Scientist: The target is a roadblock/LC7 domain-containing protein from Cellvibrio: MMIEKNDFVIEKSELKNIFSKIFSSCNSIYATLISTTDGHPLVKQSRVNLNESTLAAMTSSCIALGDRIATEVEQNGCELTLIQNTEGYLAIKRVSRKWVITVLADKNVNLGLLLTATKNAAKLLEEELLASIKN

The starting antibody Fv, numbered sequentially along each chain, is: VH: EVQLVESGGGLVQPGGSLRLSCAASGFTFDSYNMHWVRQAPGKGLEWVASIDILLDDTYYADSVKGRFTISADTSKNTAYLQMNSLRAEDTAVYYCARLEMTPHGQYYYWGQGTLVTVSS VL: DIQMTQSPSSLSASVGDRVTITCRASQSVNDYLAWYQQKPGKAPKLLIYSTSNLKSGVPSRFSGSRSGTDFTLTISSLQPEDFATYYCQQYFYILLTFGQGTKVEIK

In silico complex, binder last:
Amino acid sequence: MMIEKNDFVIEKSELKNIFSKIFSSCNSIYATLISTTDGHPLVKQSRVNLNESTLAAMTSSCIALGDRIATEVEQNGCELTLIQNTEGYLAIKRVSRKWVITVLADKNVNLGLLLTATKNAAKLLEEELLASIKN
Amino acid sequence: EVQLVESGGGLVQPGGSLRLSCAASGFTFDSYNMHWVRQAPGKGLEWVASIDILLDDTYYADSVKGRFTISADTSKNTAYLQMNSLRAEDTAVYYCARLEMTPHGQYYYWGQGTLVTVSS
Amino acid sequence: DIQMTQSPSSLSASVGDRVTITCRASQSVNDYLAWYQQKPGKAPKLLIYSTSNLKSGVPSRFSGSRSGTDFTLTISSLQPEDFATYYCQQYFYILLTFGQGTKVEIK
């Protein structure tokens, strides 16, 4: 069974597997959101209710600002933003030109595990989205 | 306008089974959390079960875990609560609720409720 | 496990009075707090969502506010139709929880 939202097309079982790997990698991770780079929510898995539209729009703006900063300092483009907050962390990772994955964790997270889980999920997600196009 | 209509309530003996339905109309039954909440006579509101229809993820209160099963049929825009091994303390009005997303926030629509009475 | 502690359990007030109902969350629920009005034999009716946003059609005499984990429903000038039981509900966590209710009786 496919989850299809415009160009975002993925097998439900593979998406659930990617989410499962994220949550099983670190207990402090409590939410994930996949959205478009122009700020539209697509899918999520979360132990909390998210304002998905607001979060998607804000993460799009964050990536865009990161790109401007990267250009200003001649580092090309922004691939990942980590935001450390008083009560938690979020990692915002570009999957491709079209998509973004955002991973939320509480303040007790192992930061290396958060970043690794986010990068691995982005890689798997990109591979599955590419496979859906070819098939 | 979103409308939720519960049905299937009735009188049942302890140990019996009952299946509740929650029919949705006014919006497409896509991929949202659906919840069952109950209210015993003269008591407050108690969450019972939830389903993420898109991912088929289910969640239960400890008081009903192993006895109740939440499910959904997207082709019928209907959620279900299968209640087995019913007990007197399960007597309540059962409501279904659906989270609605708006640009300005999130809130729940509620059905009218269906009464379940578990009595010898 | 998150608990919602609502107070008072009941109150009596006159038409025109200012009524305040409080709800305390045992841990942060962000702004994901709703207030419901329930009349006997009826389903709960949403008054306020996201702490302070009035649902369409709800009179402006109802308002909601927050200080940390303490949430307040205020009725600025109580009307006869406001006789009801009021519940707070957190929906930050998927495992929904409700306050025990506050019964408002009009003298």
């Amino acid at each position: 069974m496919m989850i299809e939202k415009n160009d975002f097309v993925i097998e439900k079982s593979e998406l659930k597997n990617i989410f499962s790997k994220i949550f099983s990698s670190c207990n402090s991770i409590y939410a994930t959101l996949i959205s478009t780079t122009d700020g539209h929510p697509l899918v999520k898995q979360s132990r909390v209710n998210l304002n998905e539209s607001t979060l998607a729009a804000m993460t799009s703006s964050c990536i865009a600002l990161g790109d401007r900063i990267a250009t200003e300092v001649e580092q090309n483009g922004c691939e990942l933003t980590l935001i450390q907050n008083t009560e938690g962390y979020l990692a915002i990772k570009r999957v491709s030109r079209k998509w973004v994955i955002t991973v939320l964790a509480d303040k007790n997270v192992n930061l290396g595990l958060l970043l690794t889980a986010t990068k691995n999920a982005a890689k798997l997600l990109e591979e599955e989205l590419l496979a859906s196009i070819k098939n | 306008e979103v409308q939720l209509v519960e049905s299937g309530g009735g009188l049942v003996q302890p140990g019996g089974s009952l299946r509740l339905s929650c029919a949705a109309s006014g919006f497409t039954f896509d991929s949202y959390n659906m919840h069952w909440v109950r209210q015993a006579p003269g008591k407050g509101l108690e969450w019972v079960a939830s389903i993420d229809i898109l991912l088929d993820d289910t969640y239960y209160a400890d008081s009903v875990k192993g006895r109740f099963t939440i499910s959904a049929d997207t082709s019928k825009n209907t959620a279900y609560l299968q209640m087995n091994s019913l007990r007197a303390e399960d007597t309540a009005v059962y409501y279904c609720a659906r989270l609605e997303m708006t640009p300005h926030g999130q809130y729940y629509y509620w059905g009218q409720g269906t009464l379940v009475t578990v009595s010898s | 496990d998150i608990q919602m502690t609502q107070s008072p359990s009941s109150l009596s007030a006159s038409v025109g009075d200012r009524v305040t109902i409080t709800c305390r969350a045992s841990q942060s629920v962000n702004d994901y707090l709703a207030w419901y009005q329930q009349k006997p034999g009826k389903a709960p009716k949403l008054l306020i969502y996201s702490t302070s946003n009035l649902k369409s059609g709800v009179p402006s005499r109802f308002s909601g506010s927050r200080s940390g984990t303490d949430f307040t429903l205020t009725i600025s000038s109580l009307q006869p139709e406001d006789f009801a039981t009021y519940y707070c509900q957190q929906y930050f966590y998927i495992l929904l929880t409700f306050g025990q209710g506050t019964k408002v009786e009009i003298k």

The structures and binding effects here are model predictions, so experiments might show something different.

The first candidate is VL I94V. In CDR-L3, Ile94 lies against the target's Arg47 and Val48 and shares a backbone hydrogen bond with Arg47. Is the mutation predicted to weaken or strengthen association?

Colleague: Weaken it, greatly. No reliable pose emerges, so the new contacts are unknown. Valine is one carbon smaller and may pack less well in this design, but the contacts don't explain so large a loss.

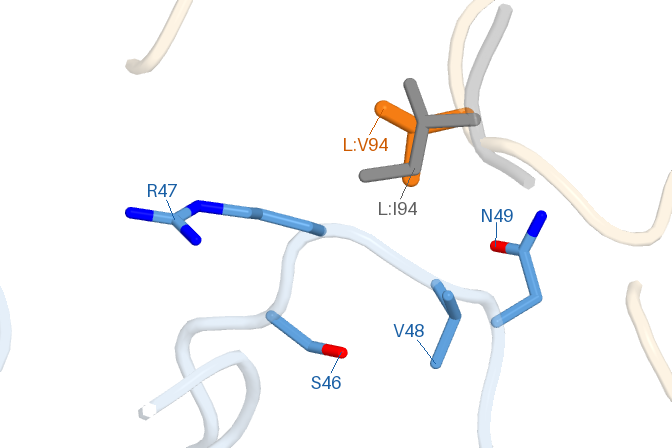
VL I94V beside target Ser46 to Asn49, with the old side chain gray, the new one orange and target residues blue. Only one of the repeated predictions is pictured each time, with dashes for its possible hydrogen bonds; the description keeps to bonds found in a majority of the models.

Scientist: VL I94L replaces the same isoleucine against target Arg47 and Val48. Is this candidate expected to bind worse?

Colleague: No, about equally, so the start remains the running best. Leucine keeps the backbone bond to target Arg47, while its packing shifts to Val48 and Asn49. It seems to trade one contact for a comparable one.

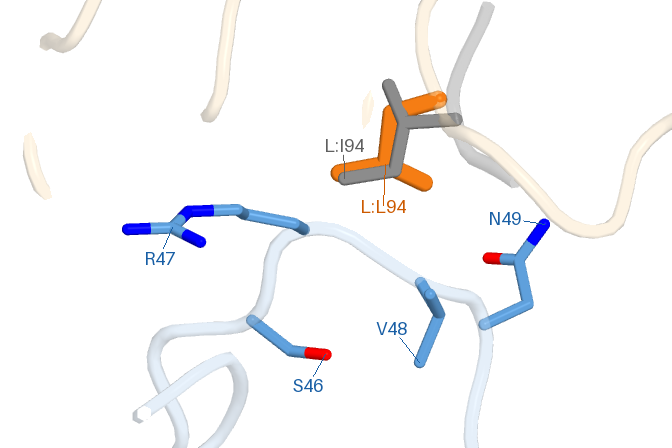
VL I94L with target Ser46, Arg47, Val48 and Asn49.

Scientist: VH D56L changes a CDR-H2 aspartate that only grazes Lys12 and Lys16 on a target helix. Does it reduce predicted binding?

Colleague: Yes, sharply, and the binder's placement becomes uncertain. Opposite charges attract without close contact, so the aspartate may help by sitting near those lysines. Leucine offers them no such attraction.

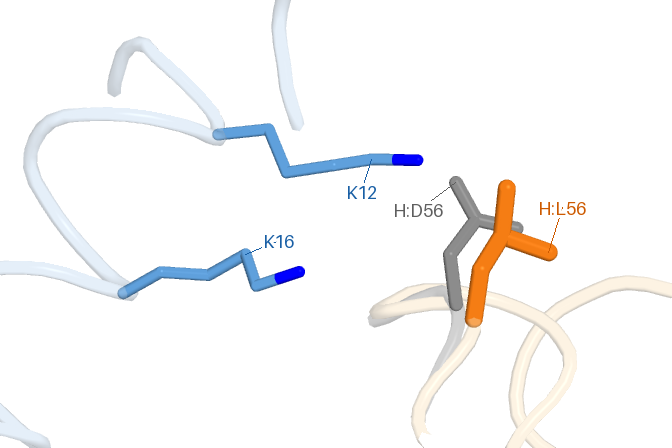
VH D56L laid onto the earlier pose, near target Lys12 and Lys16.

Scientist: VH D56Q/VL Y93I changes that aspartate along with a CDR-L3 tyrosine resting on target Val48. Is it a favourable change for modelled binding?

Colleague: No, very unfavourable, with no dependable pose. Glutamine is polar but neutral, which fits the idea that the charge matters. The loss of the tyrosine ring could also be responsible.

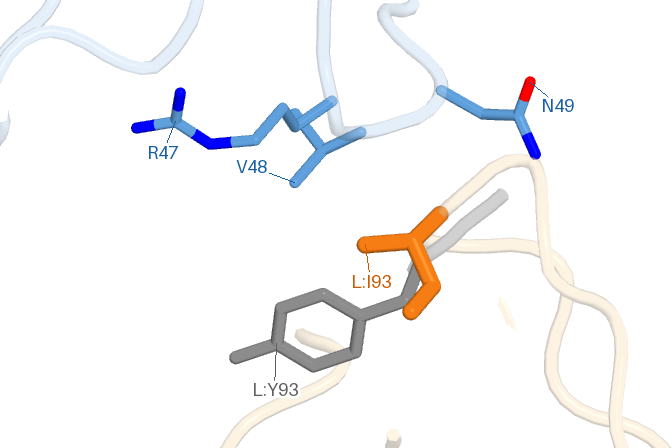
VL Y93I overlaid on the earlier pose, with target Arg47, Val48 and Asn49.

Scientist: In VL Y32T/Y91E, both old residues meet target Asn49: Tyr32 of CDR-L1 by packing, and Tyr91 of CDR-L3 by a hydrogen bond from its backbone. What is the pair predicted to do to binding?

Colleague: Likely diminish it. The new contacts can't be assigned with confidence. Threonine may cover that asparagine poorly, or glutamate may put a charge where it has no partner, but the effects can't be separated.

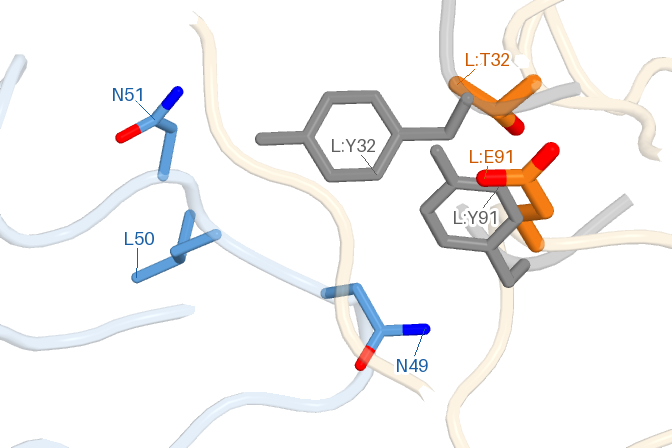
VL Y32T/Y91E with target Asn49, Leu50 and Asn51.

Scientist: VH N33K replaces a CDR-H1 asparagine that just brushes target Asn49. Does it weaken or strengthen the computed association?

Colleague: It weakens it severely, leaving no trustworthy pose. Lysine is longer and positively charged, so it may crowd the interface or be repelled by a target surface that already carries Lys44 and other basic residues.

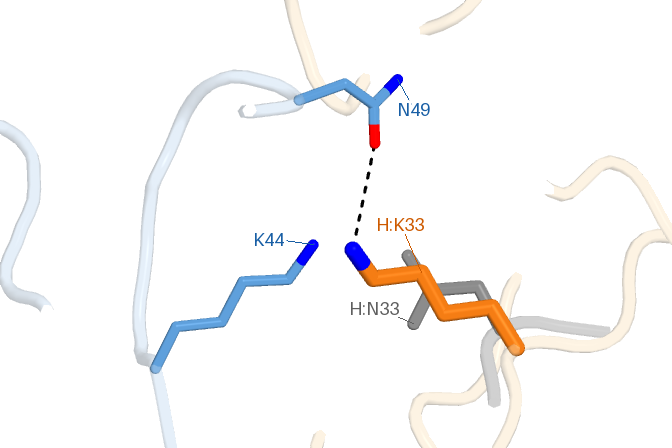
VH N33K with target Lys44 and Asn49.

Scientist: Take VH L55V. In CDR-H2, Leu55 nestles against target Phe19 and Gln45, and its backbone hydrogen-bonds to Lys16. Is this candidate predicted to bind worse?

Colleague: Yes, far worse, and its position on the target is unresolved. Valine is hydrophobic too, but it is shorter and branches nearer the backbone. It probably can't reach the target's Phe19 as leucine does.

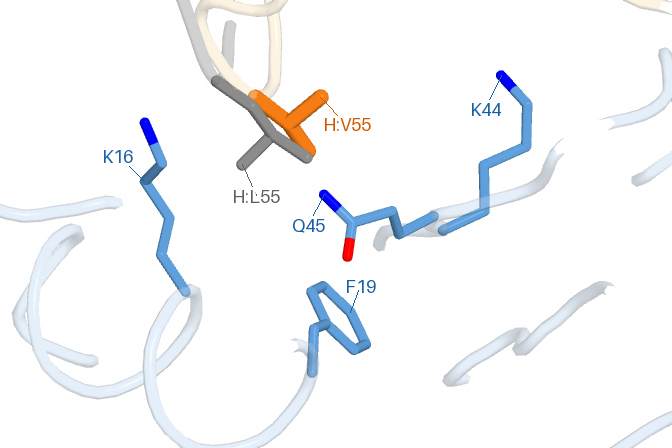
VH L55V placed on the earlier pose, with target Lys16, Phe19, Lys44 and Gln45.

Scientist: VL Y32K/Y91R/Y93E replaces the two tyrosines that meet target Asn49 and the one on Val48. Does it reduce modelled binding?

Colleague: Yes, it reduces it, and no clear pose is found. Flexible, charged side chains may be poor substitutes for rings against this target loop, though no single mutation can be blamed.

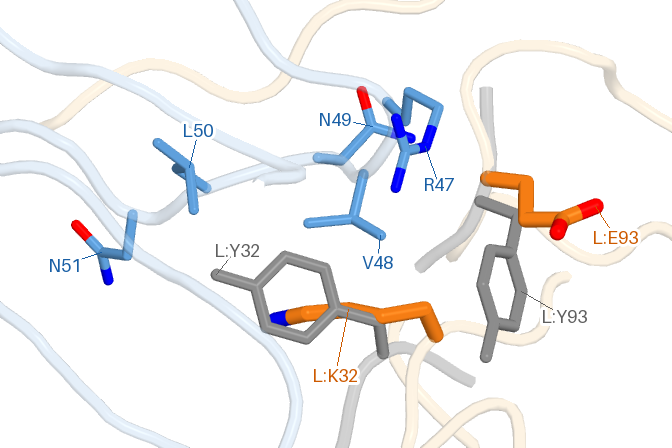
VL Y32K/Y93E with target Arg47 to Asn51.

Scientist: VH L55A/VL Y91L/VL F92S changes the leucine on target Phe19, the tyrosine bonded to Asn49, and CDR-L3's Phe92, which covers target Val48 and pairs backbones with Asn49. Is that predicted to favour binding?

Colleague: No, it is strongly unfavourable, and the contacts are uncertain. Alanine and serine plausibly strip hydrophobic packing from two patches at once, though each mutation's share is unknown. The start is still the running best.

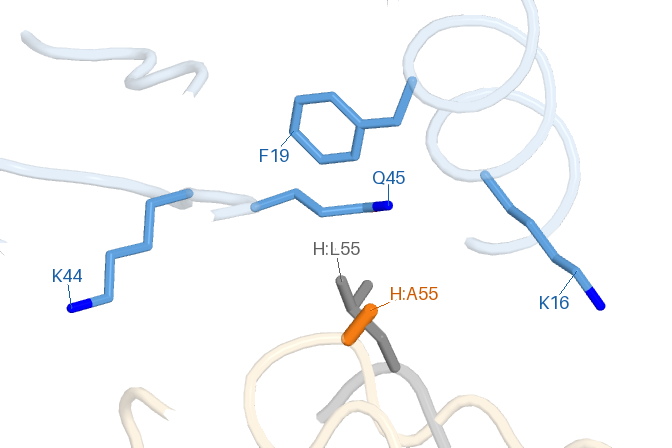
VH L55A with target Lys16, Phe19, Lys44 and Gln45.

Scientist: VH L55Q/D56N alters the leucine against target Phe19 and Gln45, and the aspartate near Lys12 and Lys16. What is the expected effect on binding?

Colleague: Likely a steep drop, with no settled pose. Glutamine makes a hydrophobic contact polar, while asparagine keeps aspartate's shape without its charge. Either explanation would agree with the earlier candidates at these positions.

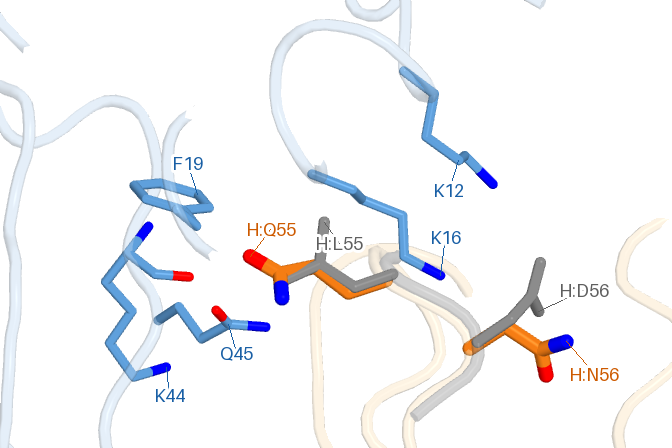
VH L55Q/D56N laid onto the earlier pose, with target Lys12, Lys16, Phe19 and Gln45.

Scientist: Consider VH M101N/VL F92Y. Met101 in CDR-H3 skims target Leu50, Asn51 and Glu52, while VL Phe92 sits on target Val48 and bonds to Asn49's backbone. Does the pair weaken or strengthen predicted association?

Colleague: It strengthens it, and this becomes the running best. VL Tyr92 keeps the packing and the backbone bond, and VH Asn101 lightly touches target Leu50 and Glu52. More polar side chains may suit partly exposed positions, but no new contact explains the gain, and neither mutation can take the credit alone.

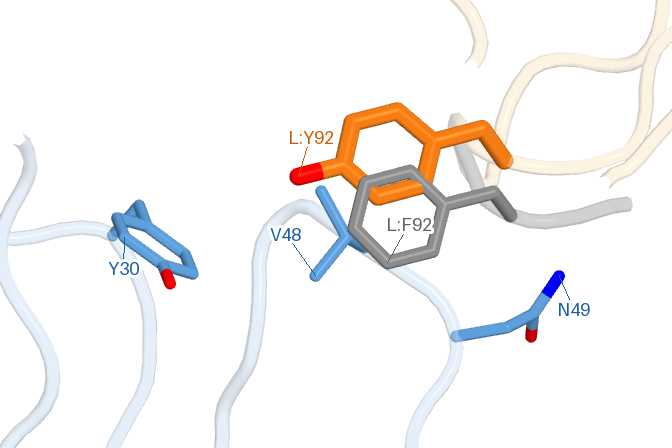
VL F92Y with target Tyr30, Val48 and Asn49.

Scientist: On that background, VH Y32G removes a CDR-H1 tyrosine with no lasting target contact. Is this candidate expected to bind worse?

Colleague: No, better, so the mutation is carried forward. Glycine makes no consistent contact either, so the contacts don't account for this. Losing the ring might let the binder's loops settle differently.

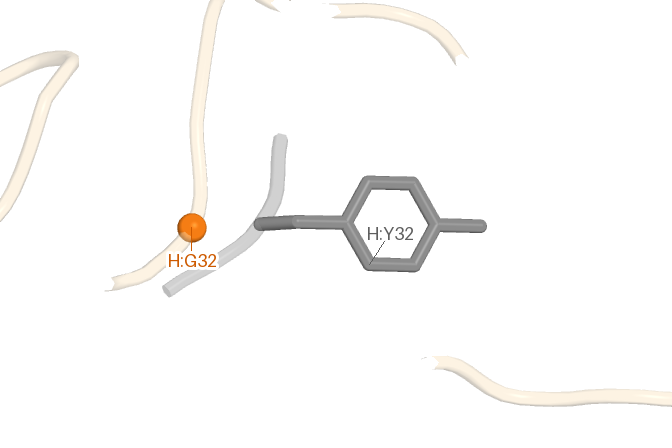
VH Y32G, with no target residue close enough to be drawn.

Scientist: Now add VH S31D/VH E100L/VL I94V. Ser31 in CDR-H1 and Glu100 in CDR-H3 have no stable target contacts. VL Ile94 now lies against target Arg47, Val48 and Asn49, still bonded to Arg47's backbone. Does the combination reduce computed binding?

Colleague: No, it increases it, and all three join the running best. VH Asp31 forms a salt bridge with Lys5 on a target strand, VH Leu100 makes no regular contact, and VL Val94 keeps isoleucine's interactions. The salt bridge is a plausible contributor, though it isn't isolated. VL I94V alone was very damaging in the starting design, so its cost apparently depends on the surroundings or is outweighed here.

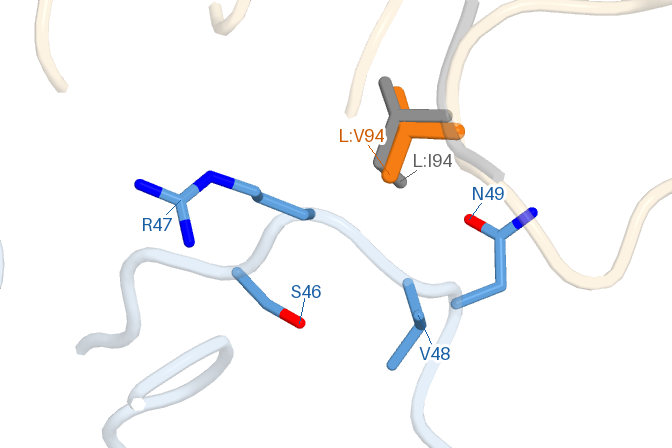
VL I94V with target Ser46, Arg47, Val48 and Asn49.

Scientist: VL Y91T replaces the tyrosine whose backbone hydrogen-bonds to target Asn49. Is that favourable for predicted binding?

Colleague: Yes, favourable, and it is kept. Threonine preserves the bond, which needs no ring. Its smaller side chain may let CDR-L3 fit more comfortably, although the unchanged contact leaves the reason open.

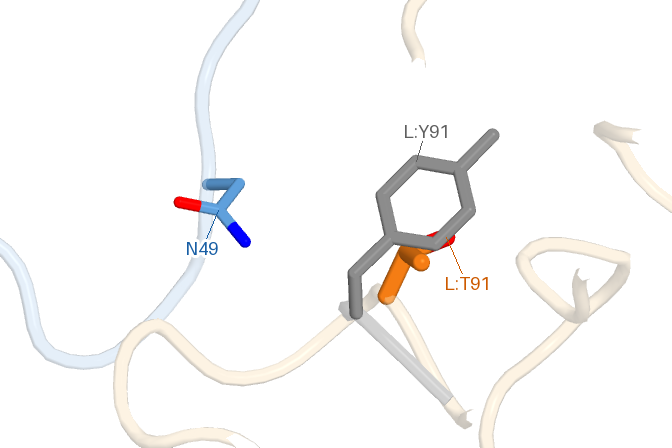
VL Y91T with target Asn49.

Scientist: Which design is best overall?

Colleague: That last candidate, carrying VH S31D/Y32G/E100L/M101N and VL Y91T/F92Y/I94V. It is predicted to bind far better than the start, with a confidently modelled interface. Its sequence is: VH: EVQLVESGGGLVQPGGSLRLSCAASGFTFDDGNMHWVRQAPGKGLEWVASIDILLDDTYYADSVKGRFTISADTSKNTAYLQMNSLRAEDTAVYYCARLLNTPHGQYYYWGQGTLVTVSS VL: DIQMTQSPSSLSASVGDRVTITCRASQSVNDYLAWYQQKPGKAPKLLIYSTSNLKSGVPSRFSGSRSGTDFTLTISSLQPEDFATYYCQQTYYVLLTFGQGTKVEIK

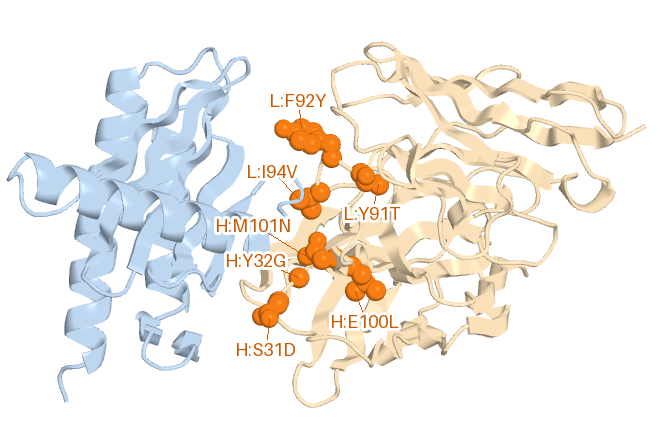
The final complex, with the target pale blue, the binder pale orange and side chains that differ from the start as orange spheres.

Scientist: What does this target want from a binder?

Colleague: The predictions favour a hold on two patches. On the target's helix and strands, they favour leucines flanked by acids. VH Leu54 packs against target Ile3, Lys5 and Val43, and VH Leu55 against target Phe19 and Gln45. VH Asp31 and Asp57 form salt bridges with target Lys5 and Lys16 respectively, and VH Asp56 appears best left acidic.

At the target's Arg47 to Asn49 loop, they favour backbone hydrogen bonds from VL residues 91 to 94, with threonine at 91, aromatic rings at 92 and 93 over target Val48, and an aliphatic side chain at 94, where valine's success depends on context. VH Leu99 adds packing on target Asn49, and VH Gln106 bonds to the backbone of target Leu50.

The predictions argue against shortening VH Leu55, neutralising VH Asp56 or putting lysine at VH position 33. Charged replacements for the VL contact tyrosines also look unfavourable, though that evidence comes only from combined mutations.